# Fitting a Helical Minibinder to a Secreted Protein

A tryptophan in a proline-rich loop is the landmark of this site on the target, known here simply as Secreted protein. The site consists mostly of loops and also includes several arginines and a cluster of aspartates.

Target sequence: METPVGPVPLPETAHPRTTEPERALIGNAHREHPLESAMPRPLLFLDVDGPLNPFRAEHADLPDSYVAHPMRPTGWEPPARPLRVRLNPHHGEALLALPYDLVWATTWEEDANTMIGPLLGLPELPVVAFPHVDRFAPGLFFKTRRLVEYAAGRPFAWVDDGITARDITWVRRNHLSDALLHPVDPAIGLWEKDFELLADWPEDMGLVD

Starting binder, 65 residues: MSERFSERARKLLEKAMKIVKEAEEKGEKPGDELFEIAQDLLIFYKKGGNLPGLEEALKRFAALL

The two are predicted to dock like this:
């Protein structure tokens, strides 16, 4: 059984500070920051095919926890044979335990909420739109610019089998905050070490309180 | 899409078309090997990949499977 990556890193205990307009009436020299809003959690951009559906894995190489599901995403209609999507139902719990706001970053689009998430025990998530997928010059993945735009300066992690070193370099130069781009082997998908990395990264970078 | 992903997809498409040709010459229905390749190629297409003739080939595979 896969276990969730370890506990969410504890936020740093902050010094007293002032906040609300009426707070000026209250001394707060010893107050832990109970009135400070928590920093917004980093986003986790989540792909389906690769990280959740290791579509290139040999069946014998997948952990026994994976379950095959026949599915017809939008655009894959009869008489075509349903796709075989193989998912690990433990991934939902593991993802929800991470210190992120989860967002679908997948060409499944809303089908991820209707067909994938329920099988993993995930709630409905926001979905990044990728209007008209155009090819770029070789090396930059089609999602990359859109995800930086969507994040709008918010820290984020991204798991996807399409990420290359060029995407990592481009995001470092073009994103206003920290980002973790984590390439996933589509023959393997997400494993315990990946969840450990994702769980540790926000604390390691000072992105949680 | 990276050249590495496109090259793999090109080889898979060539293999799929060979399977289809052989099955047609023998009057047989293609089996699970074609299905596996067709699914991989469909996922490549859904992730923004393309090749000359890929859309037509995917339609043909869907009709045969």
């Amino acid at each position: 059984m896969e276990t969730p990556v370890g506990p969410v890193p504890l936020p740093e205990t902050a010094h007293p500070r002032t906040t609300e307009p009426e707070r000026a009436l209250i001394g707060n020299a010893h107050r832990e920051h109970p009135l400070e809003s928590a920093m917004p959690r980093p986003l986790l951009f989540l792909d389906v095919d690769g990280p959740l559906n290791p579509f290139r894995a040999e069946h014998a190489d997948l952990p026994d926890s994976y379950v095959a599901h026949p599915m017809r995403p939008t655009g894959w209609e009869p008489p075509a044979r349903p796709l075989r999507v193989r998912l690990n139902p433990h991934h939902g719990e593991a993802l929800l335990a991470l210190p992120y706001d989860l967002v679908w970053a997948t060409t499944w689009e809303e089908d991820a909420n209707t067909m994938i998430g329920p099988l993993l025990g995930l709630p409905e998530l926001p979905v990044v739109a990728f209007p008209h997928v155009d090819r770029f010059a070789p090396g930059l993945f089609f999602k990359t610019r859109r995800l930086v735009e969507y994040a709008a300066g918010r820290p984020f992690a991204w798991v996807d089998d399409g990420i290359t070193a060029r995407d990592i370099t481009w995001v470092r130069r073009n994103h206003l905050s920290d980002a973790l781009l984590h390439p996933v082997d589509p023959a393997i998908g997400l494993w315990e070490k990946d969840f450990e990395l994702l769980a540790d990264w926000p604390e390691d970078m000072g992105l949680v309180d | 899409m990276s050249e590495r992903f496109s090259e793999r997809a090109r080889k898979l498409l060539e293999k799929a078309m060979k399977i289809v040709k052989e099955a047609e010459e023998k009057g047989e229905k293609p089996g699970d090997e074609l299905f596996e390749i067709a699914q991989d190629l469909l996922i490549f297409y859904k992730k923004g990949g393309n090749l000359p003739g890929l859309e037509e080939a995917l339609k043909r595979f869907a009709a045969l499977l």

All structures and effects on binding described here were predicted by computer, and none was measured at the bench.

The binder began with its second helix against the target, running from D32 beside target R81 to K47 among the aspartates. Each step made one or more substitutions in the incumbent, the best-ranked binder up to that point.

## The middle of helix 2

Step 1 made the substitution L42W, at a leucine that rested against target W76 and L83. The variant ranked far better and became the incumbent. The tryptophan kept both partners, reached target P73 and G75, and hydrogen-bonded to the G75 backbone. Binder F35 and Q39 also gained contact with W76. The larger ring probably filled space along the loop that leucine had left empty, with its NH group fixing the orientation.

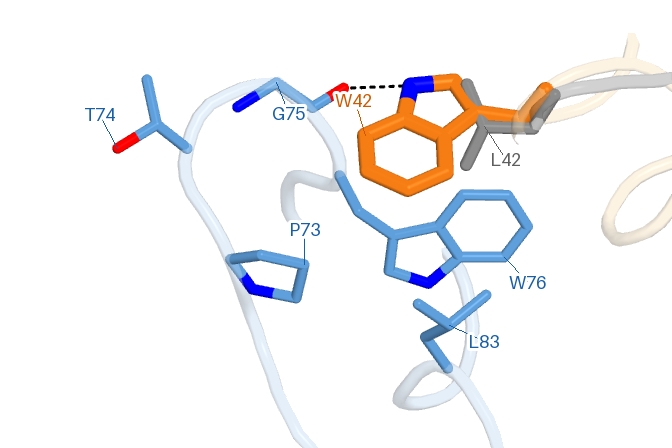
L42W beside target P73, G75, W76 and L83, with the old side chain gray, the new one orange and target residues blue. Here and below, any dashes link polar atoms that lie close in one sampled model; the description keeps to bonds found in a majority of the models.

Step 2, Q39E, changed a glutamine that touched target W76 and L83 and hydrogen-bonded to the R84 backbone. It ranked far worse. Glutamate kept that bond and formed a salt bridge with R84, but it left W76, while binder E36 lost its own bridge to R84 and W42 its bond to target G75. The new charge seems to have competed for an arginine that already had a partner, unsettling the neighboring contacts.

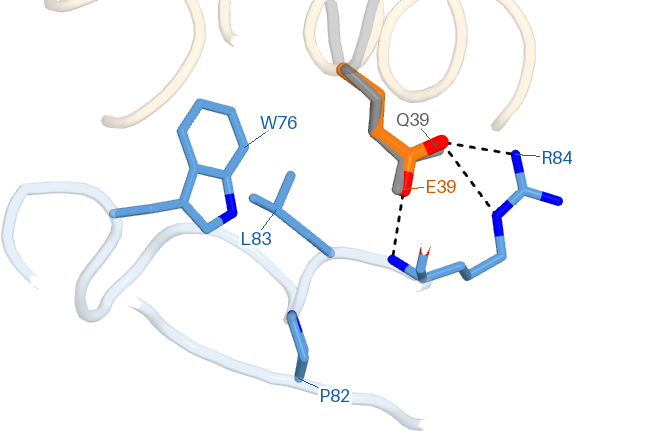
Q39E with target W76, P82, L83 and R84.

In step 3, W42F+I43Q altered both the tryptophan lying along the target's W76 loop and an isoleucine that touched target D49 and F55. The pair ranked far worse, and the binder could not be placed reliably on the target. Phenylalanine lacks tryptophan's hydrogen-bond donor, and glutamine is a polar substitute for a hydrophobic contact, so either or both could have been responsible.

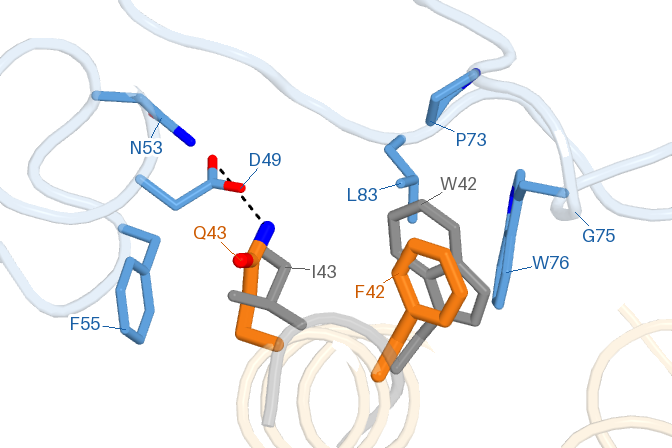
W42F+I43Q with target D49, F55, P73, G75, W76 and L83.

Step 4 introduced K46P. The lysine lay against target T107 and W108 and made backbone hydrogen bonds with T107. This variant also ranked far worse, leaving no trustworthy model of the complex. Proline has no backbone NH and probably distorted the end of helix 2, besides removing the long side chain.

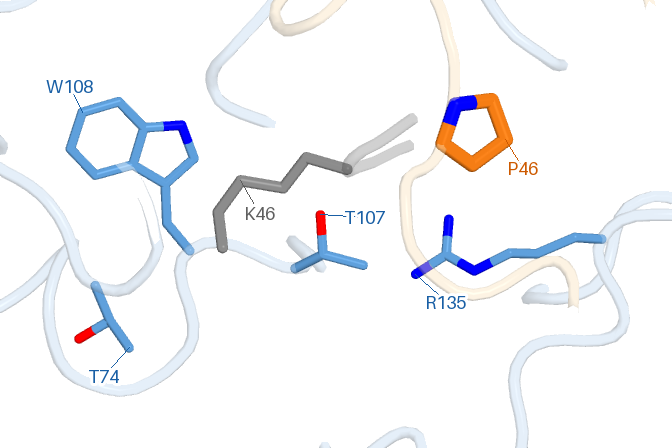
K46P, laid onto the earlier design's pose, with target T74, T107, W108 and R135.

## Around the target's arginines

Step 5 combined R4E+D40E. Binder R4, in helix 1, had no consistent partner, whereas D40, in helix 2, formed a salt bridge with target R56. The result ranked far better, and both substitutions joined L42W in the incumbent. E40 kept the bridge and also lay against target F55 and R56, E4 grazed R56, and binder F5 gained contact with target D161. Longer reach at position 40 and a more suitable charge near R56 were both plausible causes, but neither was tested alone.

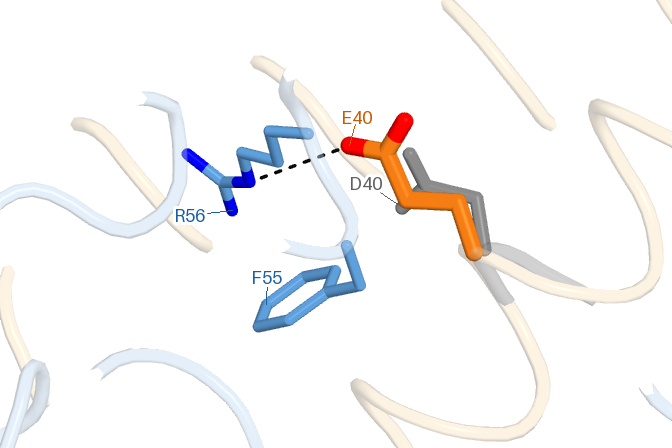
D40E with target F55 and R56.

In step 6, F35R replaced a helix 2 phenylalanine that leaned on target W76 and R81. The variant ranked worse. Arginine still touched R81 but lost W76, and a new hydrogen bond from binder K46 to the target T74 backbone did not compensate. Trading an aromatic face for a positive charge beside another arginine was the likely cost.

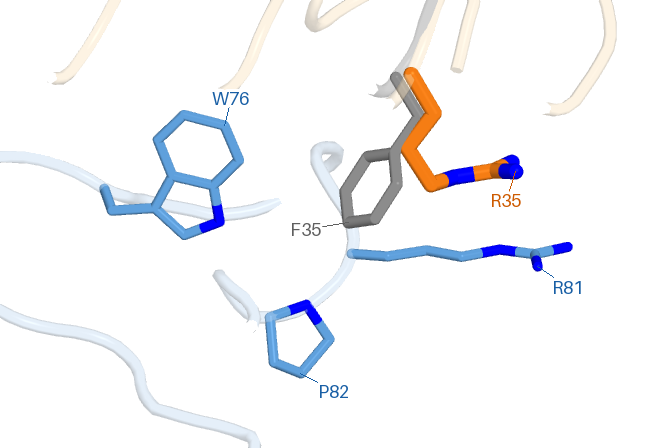
F35R with target W76, R81 and P82.

Step 7 tried F5S+D32E, where F5 touched target D161 and P186 and D32 paired with target R81. The ranking was essentially unchanged, so the incumbent stayed. Serine gave up the ring's contacts and only brushed target R56, while E32 bridged to both R81 and R84. Either a loss and a gain canceled, or neither mattered much.

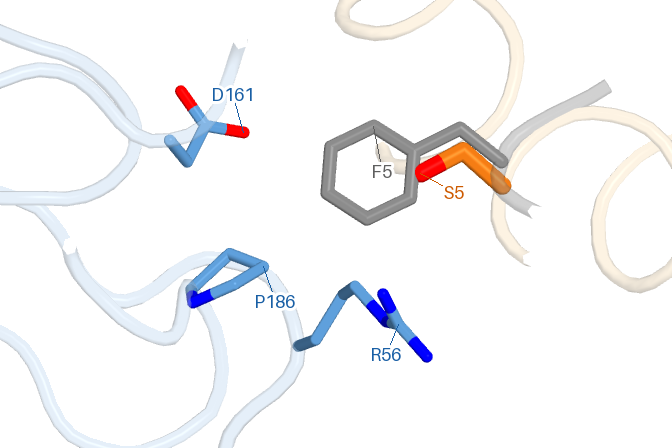
F5S with target R56, D161 and P186.

Step 8, F35Y, added a hydroxyl to the ring beside target W76 and R81. It ranked about level with the incumbent and was not kept. Tyrosine stayed against R81 and exchanged the W76 contact for a hydrogen bond to the target P82 backbone. Together with step 6, this suggested that either aromatic ring suited the position better than a positive side chain did.

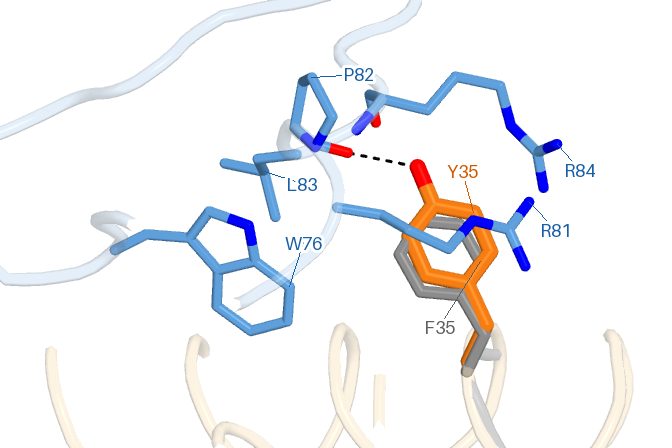
F35Y with target W76, R81, P82, L83 and R84.

## The aspartate cluster and the rim

Step 9 placed A63S in helix 3, where alanine made only glancing contact with target P79. The variant ranked about the same, and the incumbent remained. Serine touched P79 just as lightly, so this edge of the interface apparently made little distinction between the two small side chains.

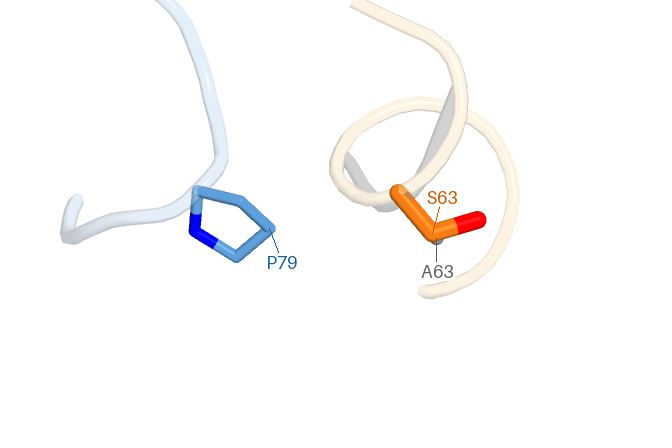
A63S beside target P79.

Step 10 made K47W. The lysine formed salt bridges with target D47, D160 and D161, hydrogen-bonded to the D49 backbone and touched F55, though it also sat near the positive target K143. The substitution ranked far worse. Tryptophan lay against target F141, F142, D161 and G162 and made none of the former polar bonds. A bulky ring was probably a poor match for a pocket suited to a slender side chain with a polar tip.

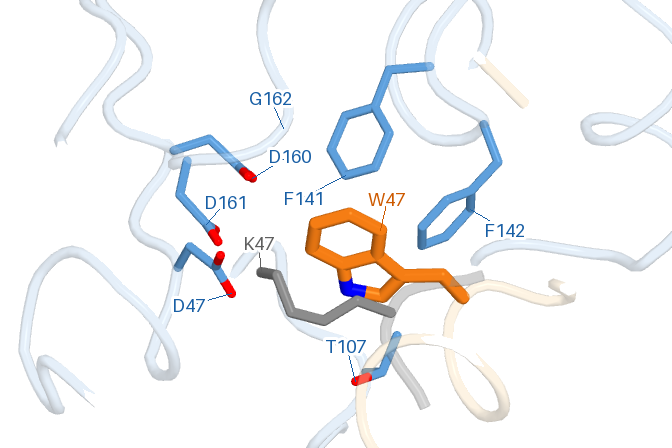
K47W with target D47, F141, F142, D160, D161 and G162.

In step 11, M1R+F35P changed the first residue, which skimmed target F141, G162 and T164, along with the phenylalanine against target W76 and R81. This combination ranked far worse. R1 settled against T164, but P35 scarcely reached R81. Along helix 2, binder D32 lost its salt bridge, Q39 its contact with W76, and W42 its bond to target G75. That spread of losses suggested a helix distorted by proline, although a contribution from M1R could not be excluded.

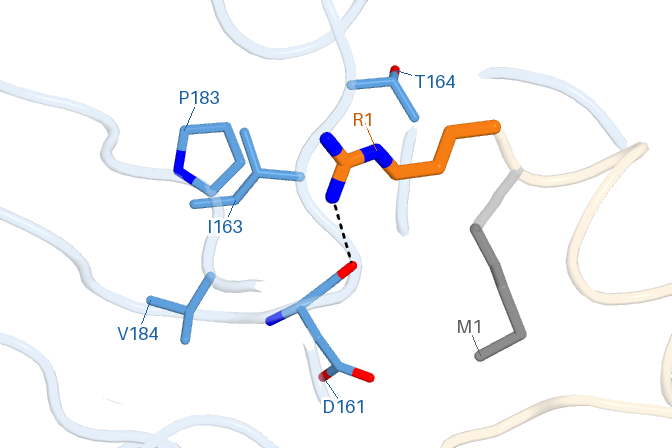
M1R, with the old binder laid onto the new pose, near target D161, I163, T164, P183 and V184.

Step 12, S2E, involved a serine in the binder's opening loop that lightly touched target T164. It ranked worse. Glutamate found no lasting partner on the target, and so small a change in contacts did not explain the decline.

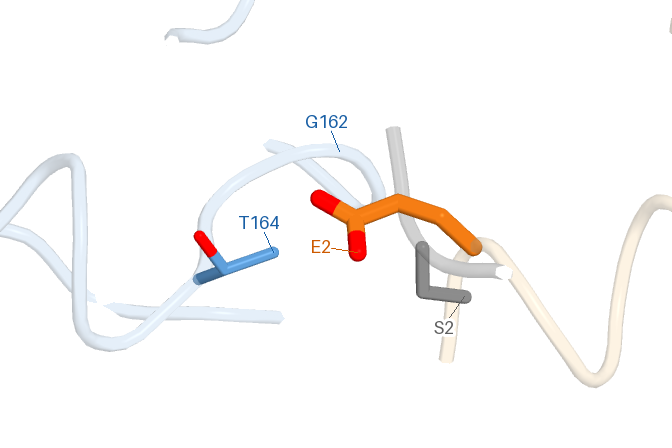
S2E with target G162 and T164.

Step 13 applied K47F+A63L to the lysine in the aspartate cluster and the alanine near target P79. The variant ranked far worse. F47 touched target D49 and D161 without the lysine's salt bridges or hydrogen bond. L63 sat more firmly against P79, and binder A62 gained a backbone hydrogen bond with target A80. The resemblance to step 10 pointed to the ring in the polar pocket, though A63L was not examined separately.

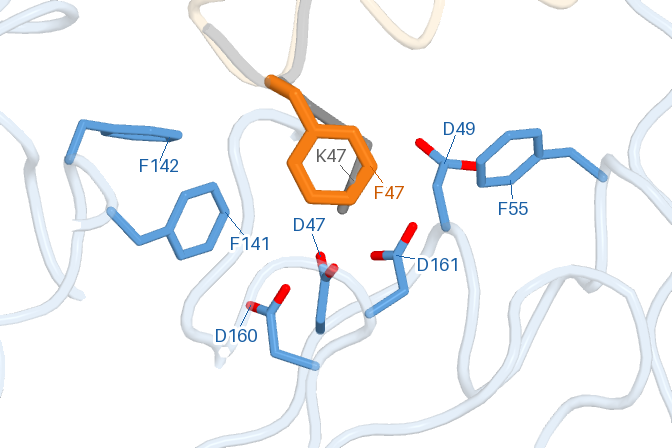
K47F with target D47, D49, F55, D160 and D161.

## Helix 1 and the target's loops

Step 14 paired F5Y+R8M in helix 1. F5 contacted target D161 and P186, and R8 lay against target R56 despite their like charges. The pair ranked worse. Tyrosine shifted to target F55, while methionine stayed against R56. Removing an apparent repulsion had therefore brought no net benefit, and the contacts did not reveal which substitution carried the cost.

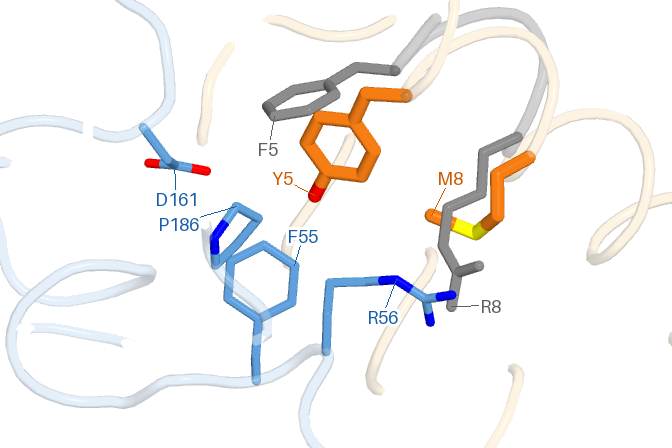
F5Y+R8M with target F55, R56, D161 and P186.

In step 15, E4Q+F5V neutralized the glutamate that grazed target R56 and shrank the side chain against target D161 and P186. The ranking hardly moved, and neither substitution was kept. Q4 and V5 both lacked consistent contact with the target. As in step 7, the F5 ring appeared dispensable, and a negative charge at position 4 did not seem essential either.

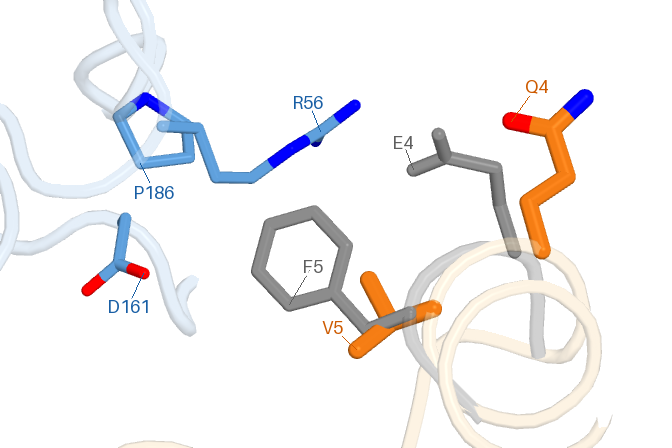
E4Q+F5V with target R56, D161 and P186.

Step 16, Q39V+A63M, changed the glutamine that touched target W76 and L83 and bonded to the R84 backbone, together with the alanine near target P79. It ranked worse. M63 rested on P79 and V39 kept W76 and L83, but the backbone bond disappeared, as did the contact between binder K46 and target W108. Read alongside step 2, this suggested that position 39 preferred a neutral side chain able to hydrogen-bond, with the share of A63M unresolved.

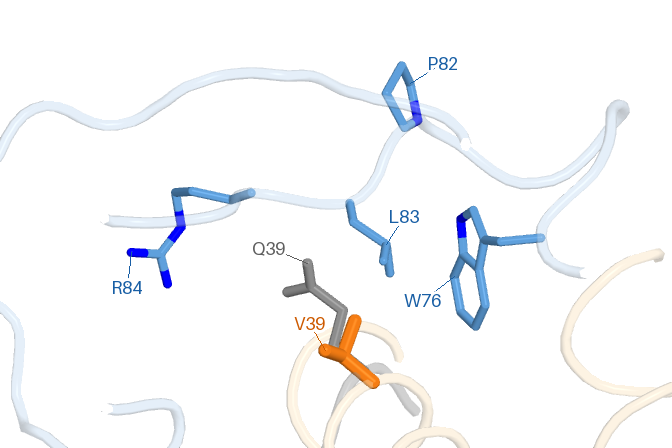
Q39V with target W76, P82, L83 and R84.

Step 17 introduced S6Y+A62K. In helix 1, S6 had no regular contact with the target, and in helix 3, A62 only just reached target P79 and A80. The variant ranked better and became the incumbent. Y6 lay against target F136 and A137 and hydrogen-bonded to the F136 backbone. K62 stretched along target W76 and A80 and bonded to the G75 backbone. Both longer side chains plausibly widened the interface, so the gain could be assigned only to the pair.

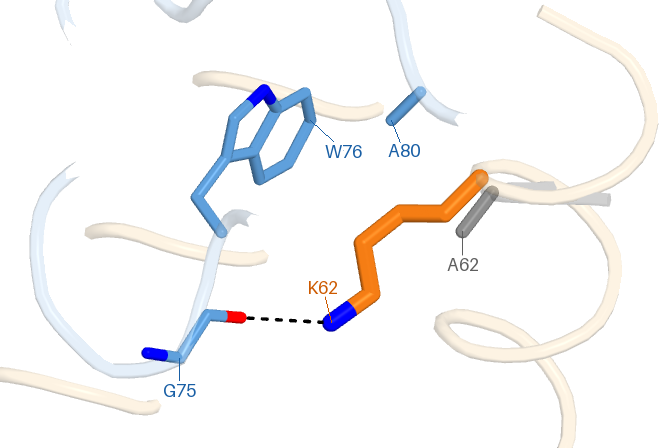
A62K with target G75, W76 and A80.

## The end of helix 2

Step 18 made Y45E+K47Q. Y45 lay against target R135 and bonded to it through its own backbone, while K47 engaged target D47, D160, D161 and the D49 backbone. The variant ranked about the same, leaving the incumbent in place. E45 kept only slight contact with R135. Q47 lost the salt bridges but still hydrogen-bonded to the D49 backbone and to D161. The pocket thus seemed to accept a slender neutral donor where it had not accepted rings, although Y45E might have offset some loss.

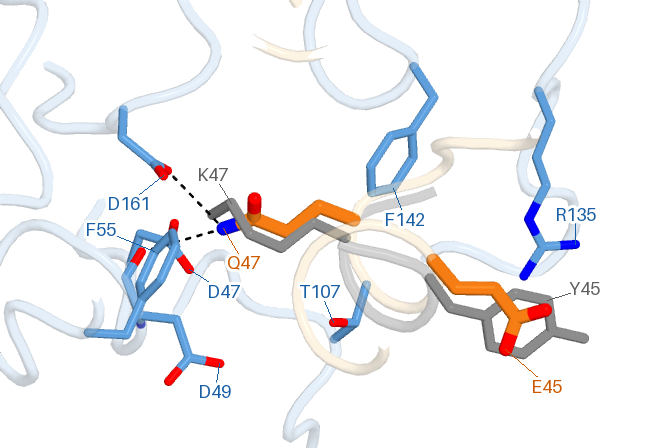
Y45E+K47Q with target D47, D49, R135 and D161.

## What the target wants from a binder

The best design overall was the incumbent from step 17. It carried R4E+S6Y+D40E+L42W+A62K, ranked far better than the start, and had a confidently predicted interface.

Final sequence: MSEEFYERARKLLEKAMKIVKEAEEKGEKPGDELFEIAQELWIFYKKGGNLPGLEEALKRFKALL

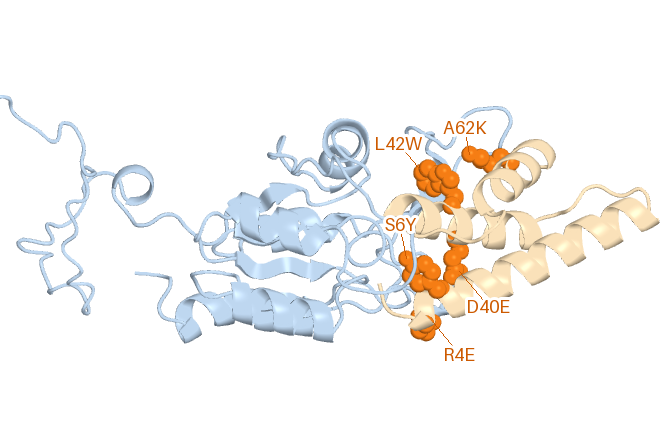
The whole final complex, with the target pale blue, the binder pale orange and side chains that differ from the start shown as orange spheres.

The predictions favored an intact second helix with tryptophan at position 42, where it could both cover the target's W76 loop and bond to its backbone. This was the only gain traced to a single substitution. Around it, they favored phenylalanine or tyrosine at 35, glutamine at 39, and a slender hydrogen-bond donor at 47, either lysine or possibly glutamine. The best design also retained hydrophobic I43 against target F55 and K46 against target T107 and W108, while acidic residues at 32, 36 and 40 met target R81, R84 and R56, respectively.

Further gains in predicted binding came in pairs: glutamates at 4 and 40 near target R56, and tyrosine at 6 with lysine at 62, each reaching the backbone of a target loop. Position 5 appeared to tolerate smaller side chains, and position 63 accepted serine.

The predictions disfavored variants with proline in helix 2, an aromatic ring at 47, arginine at 35, or glutamate at 2 or 39. An added salt bridge or a larger side chain did not by itself improve the ranking. The favored designs extended the interface while leaving the central contacts of helix 2 in place.